# Designing a minibinder for a cupin's exposed strand

A tyrosine sits on an exposed β-strand of our target, a cupin from Gammaproteobacteria, with phenylalanines nearby. A 72-residue minibinder lays a strand alongside it and a helix across those rings.

Target sequence: MKKELRIIDTVFADESFPTIKALVSGDEIPGTTMKILLEECEAKIVKYDKGSVIPKHKHDSETFKFILRGRIETPEGEQLIAGIGDYRCGGFEYGPWNILEDTYILVLQPKGTKAFKA

Starting binder: SKEELKKRFEPFLEAMAIAIELLLKKGYKPRIIINLAEEDDIEDFVDIVREFVEENPHIKMDFFSFRKLKKN

Co-folded model of the target and the binder:
């Protein structure tokens, strides 16, 4: 049986949550959609479309990422799935990621945190 | 200081707790990796997580891994 979180569908259907594009060094990342949950910090859910490649990037502040649904392949061949979380300090790289299934990630970071090409 | 670290880290712990609870209800095993810089005091992070786990009965210490990352 599918173990889908219904809150994801509710948030993405609700137009009262702001929708923006994910950026790396100011450029949009194709195949991504973000829903802003809280503006006083950056709490958001990020969708990566199946088949997307998320470029290698880093943040300028600490960031928590938690996979709610989906499947990501790392360069080392590891597959990241629901229940895997990652807290890391600013300046450390993620990706590149191959998105194997539509993937939804909870992201928490200080307000104003930006992503940069690594 | 450890106290300033606890203040900065606490919102992340709260988010982790919420995320863990959501995934436990769906039958997934949570695995949270705490990635630290070389200069971070890993024992302070471990202590803060341990205190948080003691206060939250659904959260177990073995859901967490701590490691240091090397800067390239």
């Amino acid at each position: 049986m599918k173990k889908e979180l219904r809150i994801i569908d509710t948030v993405f259907a609700d137009e009262s949550f702001p929708t923006i594009k994910a950026l790396v060094s100011g450029d949009e990342i194709p195949g991504t959609t973000m829903k802003i949950l809280l503006e006083e910090c950056e709490a958001k859910i990020v969708k990566y479309d199946k088949g997307s490649v998320i470029p290698k990037h880093k943040h300028d502040s600490e960031t928590f990422k938690f996979i709610l649904r989906g499947r990501i392949e790392t360069p080392e061949g590891e597959q990241l799935i629901a229940g895997i979380g990652d807290y890391r300090c600013g300046g450390f790289e993620y990706g590149p990621w191959n998105i194997l299934e539509d993937t939804y990630i909870l992201v928490l970071q200080p307000k104003g945190t930006k992503a940069f090409k690594a | 200081s450890k106290e300033e670290l606890k203040k900065r880290f606490e919102p992340f712990l709260e988010a982790m707790a919420i995320a863990i609870e959501l995934l436990l209800k769906k039958g997934y095993k949570p695995r949270i990796i705490i990635n630290l810089a070389e200069e971070d005091d890993i024992e302070d992070f471990v202590d803060i997580v341990r205190e948080f786990v003691e206060e939250n009965p659904h959260i177990k210490m073995d859901f967490f891994s701590f490691r240091k990352l090397k800067k390239n």

Every structure and binding outcome here comes from computation, and nothing has been measured. Each candidate mutates the binder and is compared with the best design so far, initially the starting one.

## 1. N35M

Q: Asn35, on the binder's first strand, hydrogen-bonds to target Asp86 and the Tyr87 backbone, and touches Arg88. Verdict on N35M?

A: Predicted to be strongly detrimental. Methionine keeps the backbone pairing and extends it to target Cys89, but loses the side-chain hydrogen bonds, which probably matter here.

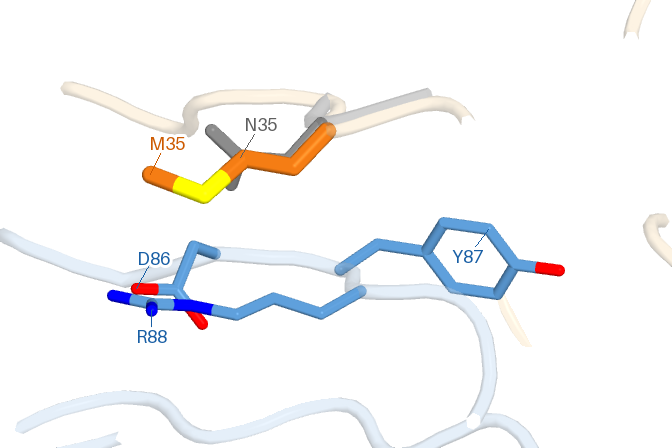
N35M beside Asp86, Tyr87 and Arg88, with the old side chain gray, the new one orange and target residues blue. The close-ups each come from a single predicted structure, whose polar contacts are dashed; the text follows the consensus of the predictions, so the two can differ.

## 2. N35E

Q: Does N35E, which swaps that hydrogen-bonding amide for an acid, improve predicted binding?

A: No, it is a large regression, with no reliable pose. Glutamate cannot donate hydrogen bonds and may repel target Asp86, at least in this design.

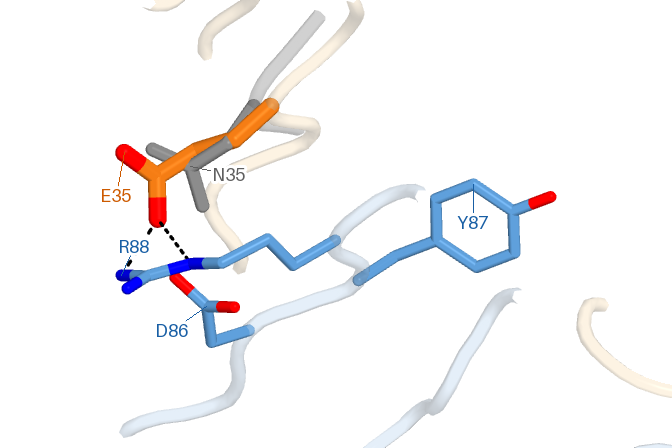
N35E with target Asp86, Tyr87 and Arg88.

## 3. F9L

Q: Phe9, on the binder's first helix, rests against target Tyr87. Might F9L weaken predicted binding?

A: Yes, considerably. Leucine still reaches Tyr87, but binder Phe45 no longer does. The larger ring may organize the packing around the tyrosine.

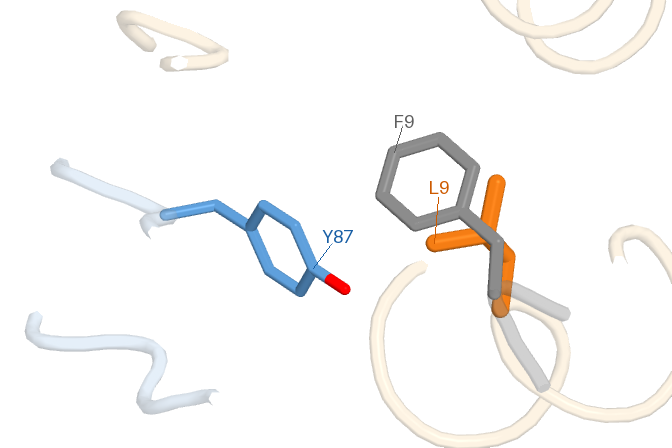
F9L next to target Tyr87.

## 4. F12N

Q: Phe12, on the same helix, nestles among target Glu62, Thr63, Phe64, Tyr87, Leu108 and Gln109. Verdict on F12N?

A: Detrimental in the prediction. Asparagine only grazes Phe64 and Leu108, and binder Met16 loses Tyr87. A small polar group seems a poor filler for this largely hydrophobic pocket.

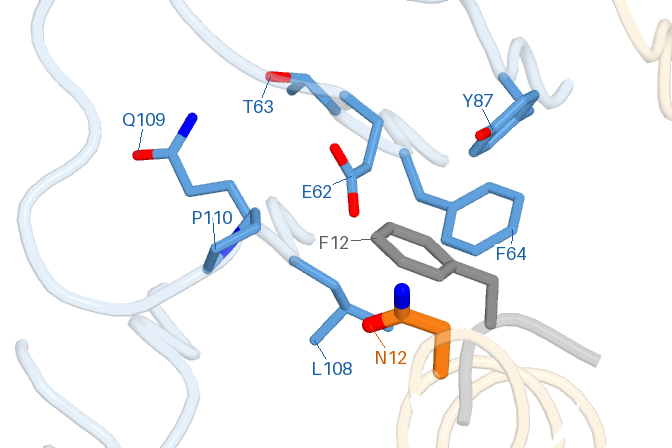
F12N among target Glu62, Thr63, Phe64, Tyr87, Leu108 and Gln109.

## 5. N35Y

Q: Does N35Y, putting a ring where asparagine bonds to target Asp86 and Tyr87, improve modelled binding?

A: No, it is far worse, and the binder finds no dependable placement. Tyrosine presumably cannot reproduce asparagine's short-range hydrogen bonds.

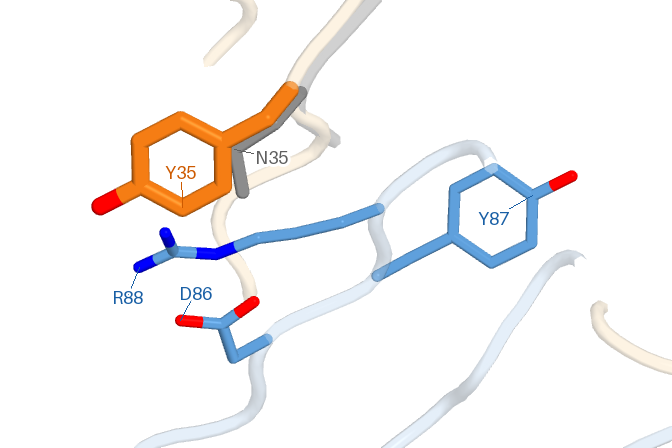
N35Y with target Asp86, Tyr87 and Arg88.

## 6. F12P+A19G+L22V+L69V

Q: On the helix, Phe12 fills its pocket, Ala19 touches target Phe66 and Leu22 brushes Leu5. On the second strand, Leu69 meets target Arg88 and Phe92. Would F12P+A19G+L22V+L69V make a weaker binder?

A: Yes, much weaker by prediction, with no credible pose. Proline and glycine both tend to destabilize helices, though no single mutation can be blamed.

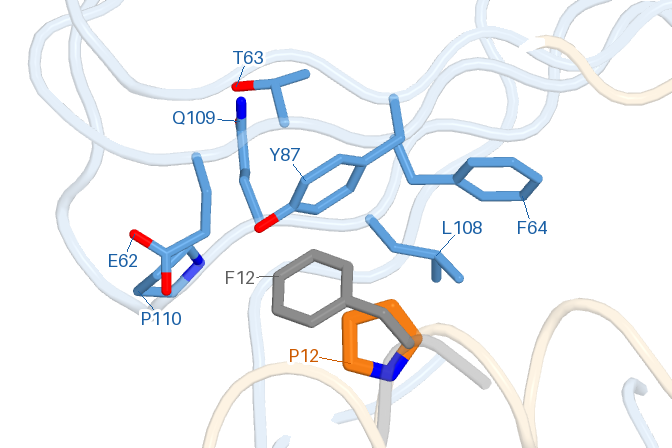
F12P in the pocket including target Phe64, Tyr87 and Leu108.

## 7. K29Y+R31L+I34Y+K70Y

Q: Loop residues Lys29 and Lys70 skim target Gly83 and Phe92, respectively. Arg31 pairs with the target strand and touches Ile84, while Ile34 leans on Tyr87. Verdict on K29Y+R31L+I34Y+K70Y?

A: Predicted to be very detrimental, leaving the pose uncertain. Tyr34 could crowd the target's tyrosine, but the mutations' effects cannot be separated.

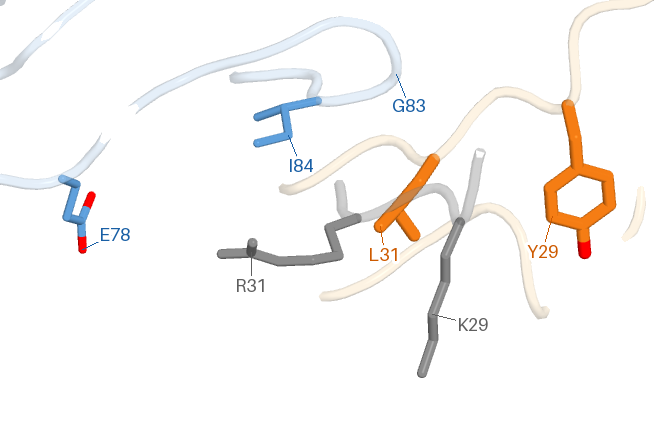
R31L and K29Y near target Glu78, Gly83 and Ile84.

## 8. L23Y

Q: Leu23, on the first helix, contacts target Phe66, Ala82 and Gly83. Does L23Y improve predicted binding?

A: No, it is about the same. Tyrosine keeps those contacts, reaches target Leu68 and hydrogen-bonds to its backbone. There is apparently room for bulk but no reward, so Leu23 stays.

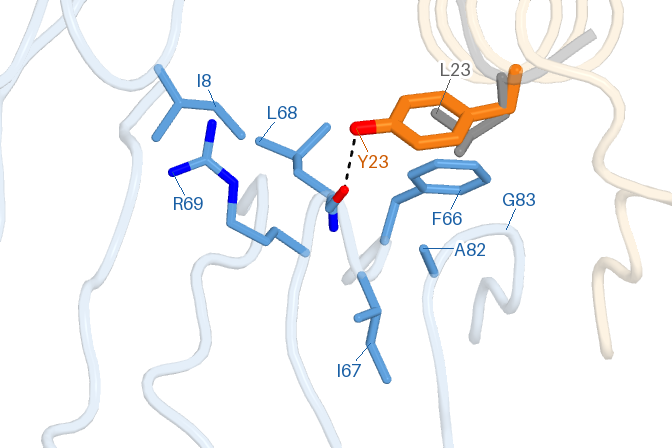
L23Y near target Phe66, Leu68, Ala82 and Gly83.

## 9. I32S

Q: Ile32, on the first strand, lies against target Phe66 and Gly85. I wonder whether I32S weakens binding?

A: Yes, sharply in the model, which yields no trustworthy pose. Serine probably leaves a hydrophobic patch unfilled.

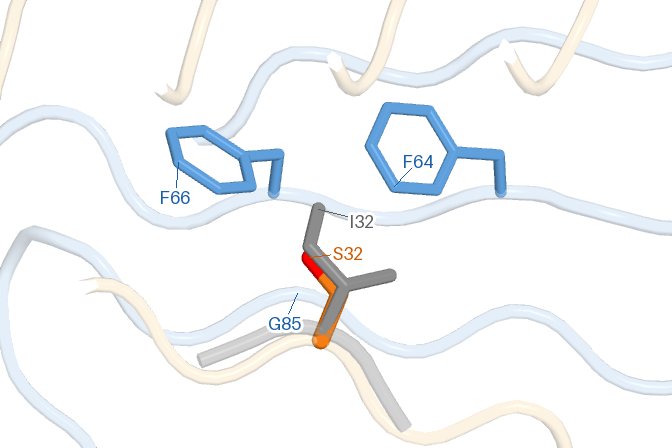
I32S facing target Phe64, Phe66 and Gly85.

## 10. K26E

Q: Lys26, late in the first helix, touches target Leu5. Verdict on K26E?

A: Predicted to be beneficial, making this the best design so far. Glutamate touches the same leucine, so contacts do not explain the gain. Removing a positive charge near target Lys3 and Arg6 may help.

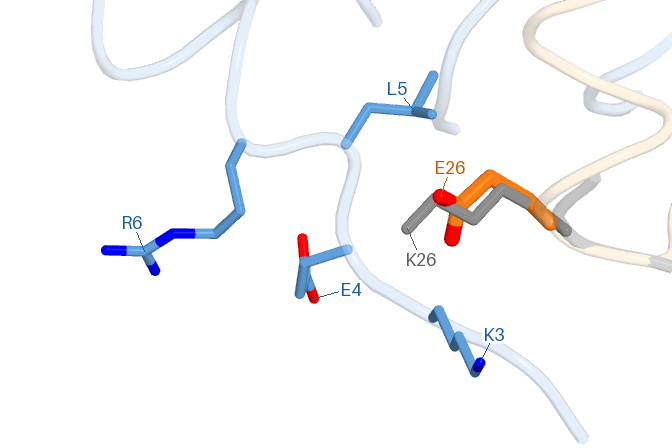
K26E beside target Lys3, Glu4, Leu5 and Arg6.

## 11. I32T

Q: With Glu26 in place, Ile32 contacts target Phe64, Phe66 and Gly85. Does I32T improve computed binding?

A: No, it is a major regression. Threonine retains only Gly85. It branches like isoleucine but, like serine, seems too small and polar for the rings.

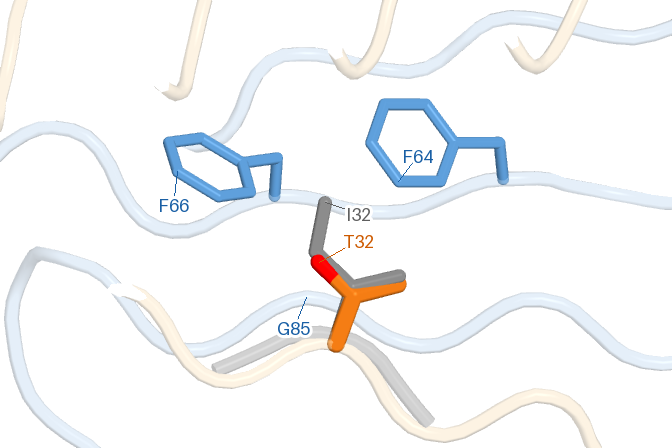
I32T facing target Phe64, Phe66 and Gly85.

## 12. I34A

Q: Ile34, further along that strand, presses on target Tyr87. Could I34A make this a weaker binder?

A: Yes, far weaker in the prediction. Alanine hardly reaches the tyrosine, and binder Met16 loses it too, suggesting that isoleucine supports a shared hydrophobic cluster.

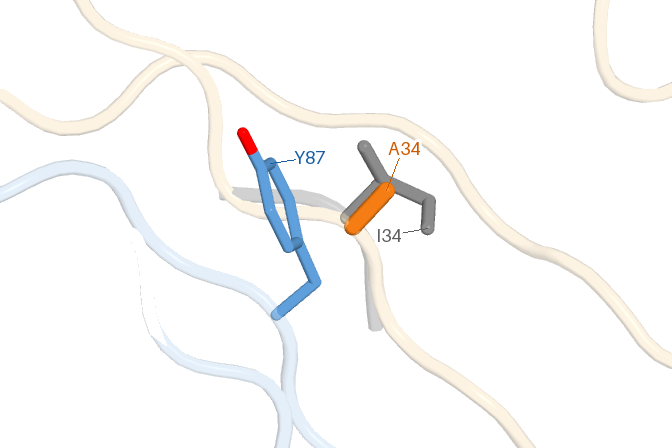
I34A next to target Tyr87.

## 13. R31A+I33S+D40M+K68L

Q: Arg31 forms a salt bridge with target Glu78, and both it and Ile33 pair with the target's backbone. Asp40, in a loop, and Lys68, on the second strand, make no lasting contact. Verdict on R31A+I33S+D40M+K68L?

A: Beneficial by prediction, and all are carried forward. The salt bridge goes, but the pairing survives and Ser33 adds a hydrogen bond to target Gly85's backbone. Target Cys89 now meets binder Met40 and Leu36 and pairs with Asn35, while Leu68 stays off the interface. The longer pairing may help, but the credit belongs to the set.

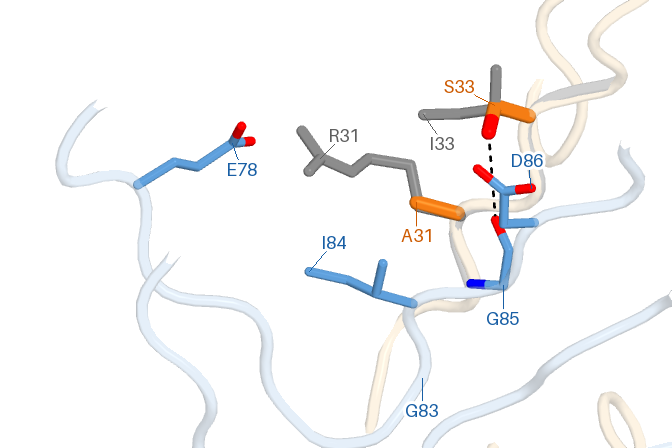
R31A and I33S near target Glu78, Gly83, Ile84, Gly85 and Asp86.

## 14. P30K

Q: Pro30, in the loop before the first strand, only brushes target Gly83. Does P30K improve predicted binding?

A: No, it is much worse. Lysine makes no stable contact, the pose shifts, and binder Phe12 loses target Thr63 and Gln109. Proline's rigidity may help position the strand.

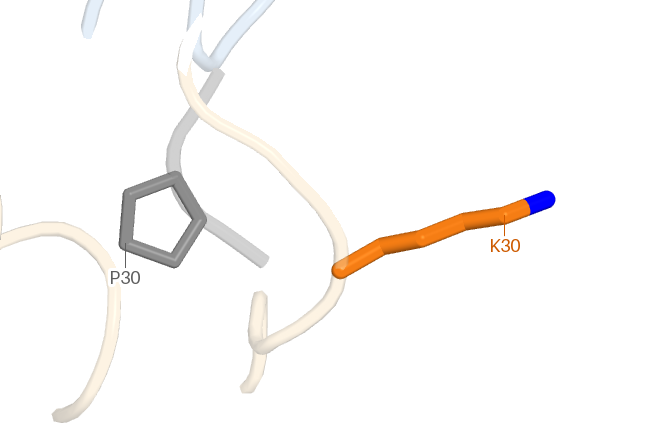
P30K with the old binder laid onto the new pose and no target residue close enough to draw.

## 15. L23A

Q: Leu23 still contacts target Phe66, Ala82 and Gly83. Might L23A weaken binding?

A: Not weaker; predicted to be stronger, in fact, and the new best design so far. Alanine keeps only Phe66, while binder Ala19 gains target Phe64. Since tyrosine's added bulk brought nothing, a small residue may simply let the helix settle better.

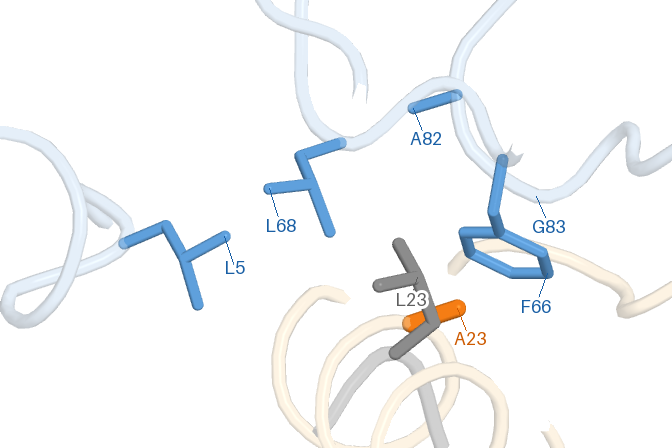
L23A near target Phe66, Ala82 and Gly83.

## 16. L22Y+E26Q+N35E+M61P

Q: Leu22 touches target Leu5, which Glu26 now only skims. Asn35 holds its hydrogen bonds to target Asp86 and Tyr87, and loop residue Met61 has no regular contact. Verdict on L22Y+E26Q+N35E+M61P?

A: Neutral in the prediction, so none is kept. Tyr22 meets target Leu68, while Gln26 and Pro61 stay clear. Glu35 sits near Asp86's like charge but forms a salt bridge with target Arg88. That bridge, the longer pairing or the accompanying mutations may offset the cost seen with N35E alone.

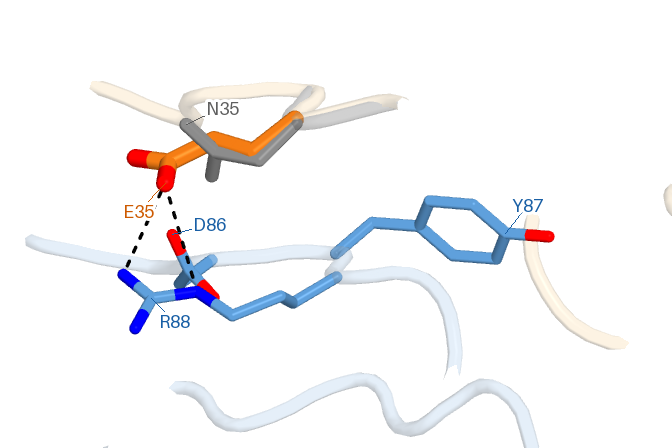
N35E in this candidate, with target Asp86, Tyr87 and Arg88.

## 17. R67E

Q: Arg67, on the second strand, lies near the like charge of target Arg88. Does R67E improve predicted binding?

A: No, it is neither better nor worse, and Arg67 stays. Glutamate makes no persistent contact, suggesting that the original repulsion costs little.

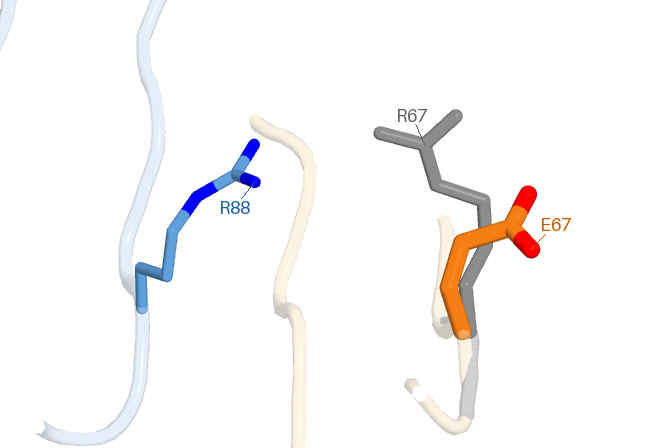
R67E near target Arg88.

## What this target wants

The best design overall is candidate 15, carrying L23A+K26E+R31A+I33S+D40M+K68L. It has a confidently modelled interface and is predicted to bind far better than the start.

Final binder: SKEELKKRFEPFLEAMAIAIELALKEGYKPAISINLAEEMDIEDFVDIVREFVEENPHIKMDFFSFRLLKKN

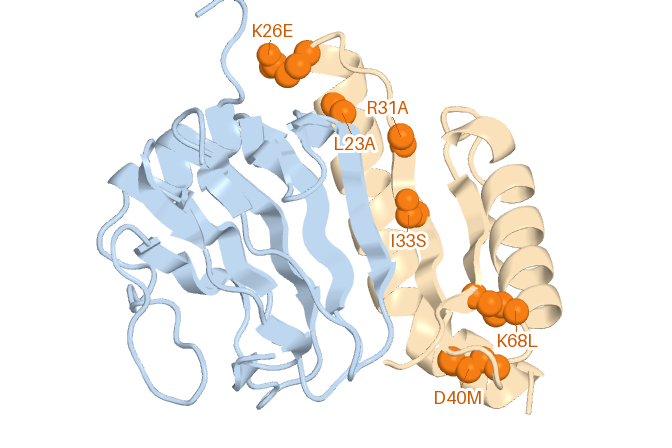
The final complex, with the target pale blue, the binder pale orange and mutated side chains as orange spheres.

The predictions favor a binder strand, residues 31 to 35, paired with the target backbone from Gly83 to Cys89. Around it they favor substantial hydrophobic side chains: Phe9 and Ile34 on target Tyr87, Phe12 in the neighboring pocket, and Ile32 against target Phe64 and Phe66. Asparagine is the safest choice at binder position 35, where it bonds to the target's Asp86 and backbone.

At the binder's margins, the models prefer alanine at 23, glutamate over lysine at 26 and proline at 30. Ala31, Ser33, Met40 and Leu68 are supported only as a group. The predictions argue against shrinking the central hydrophobic residues, making them polar or replacing the loop's proline with lysine, and they show that added contacts alone need not improve a design.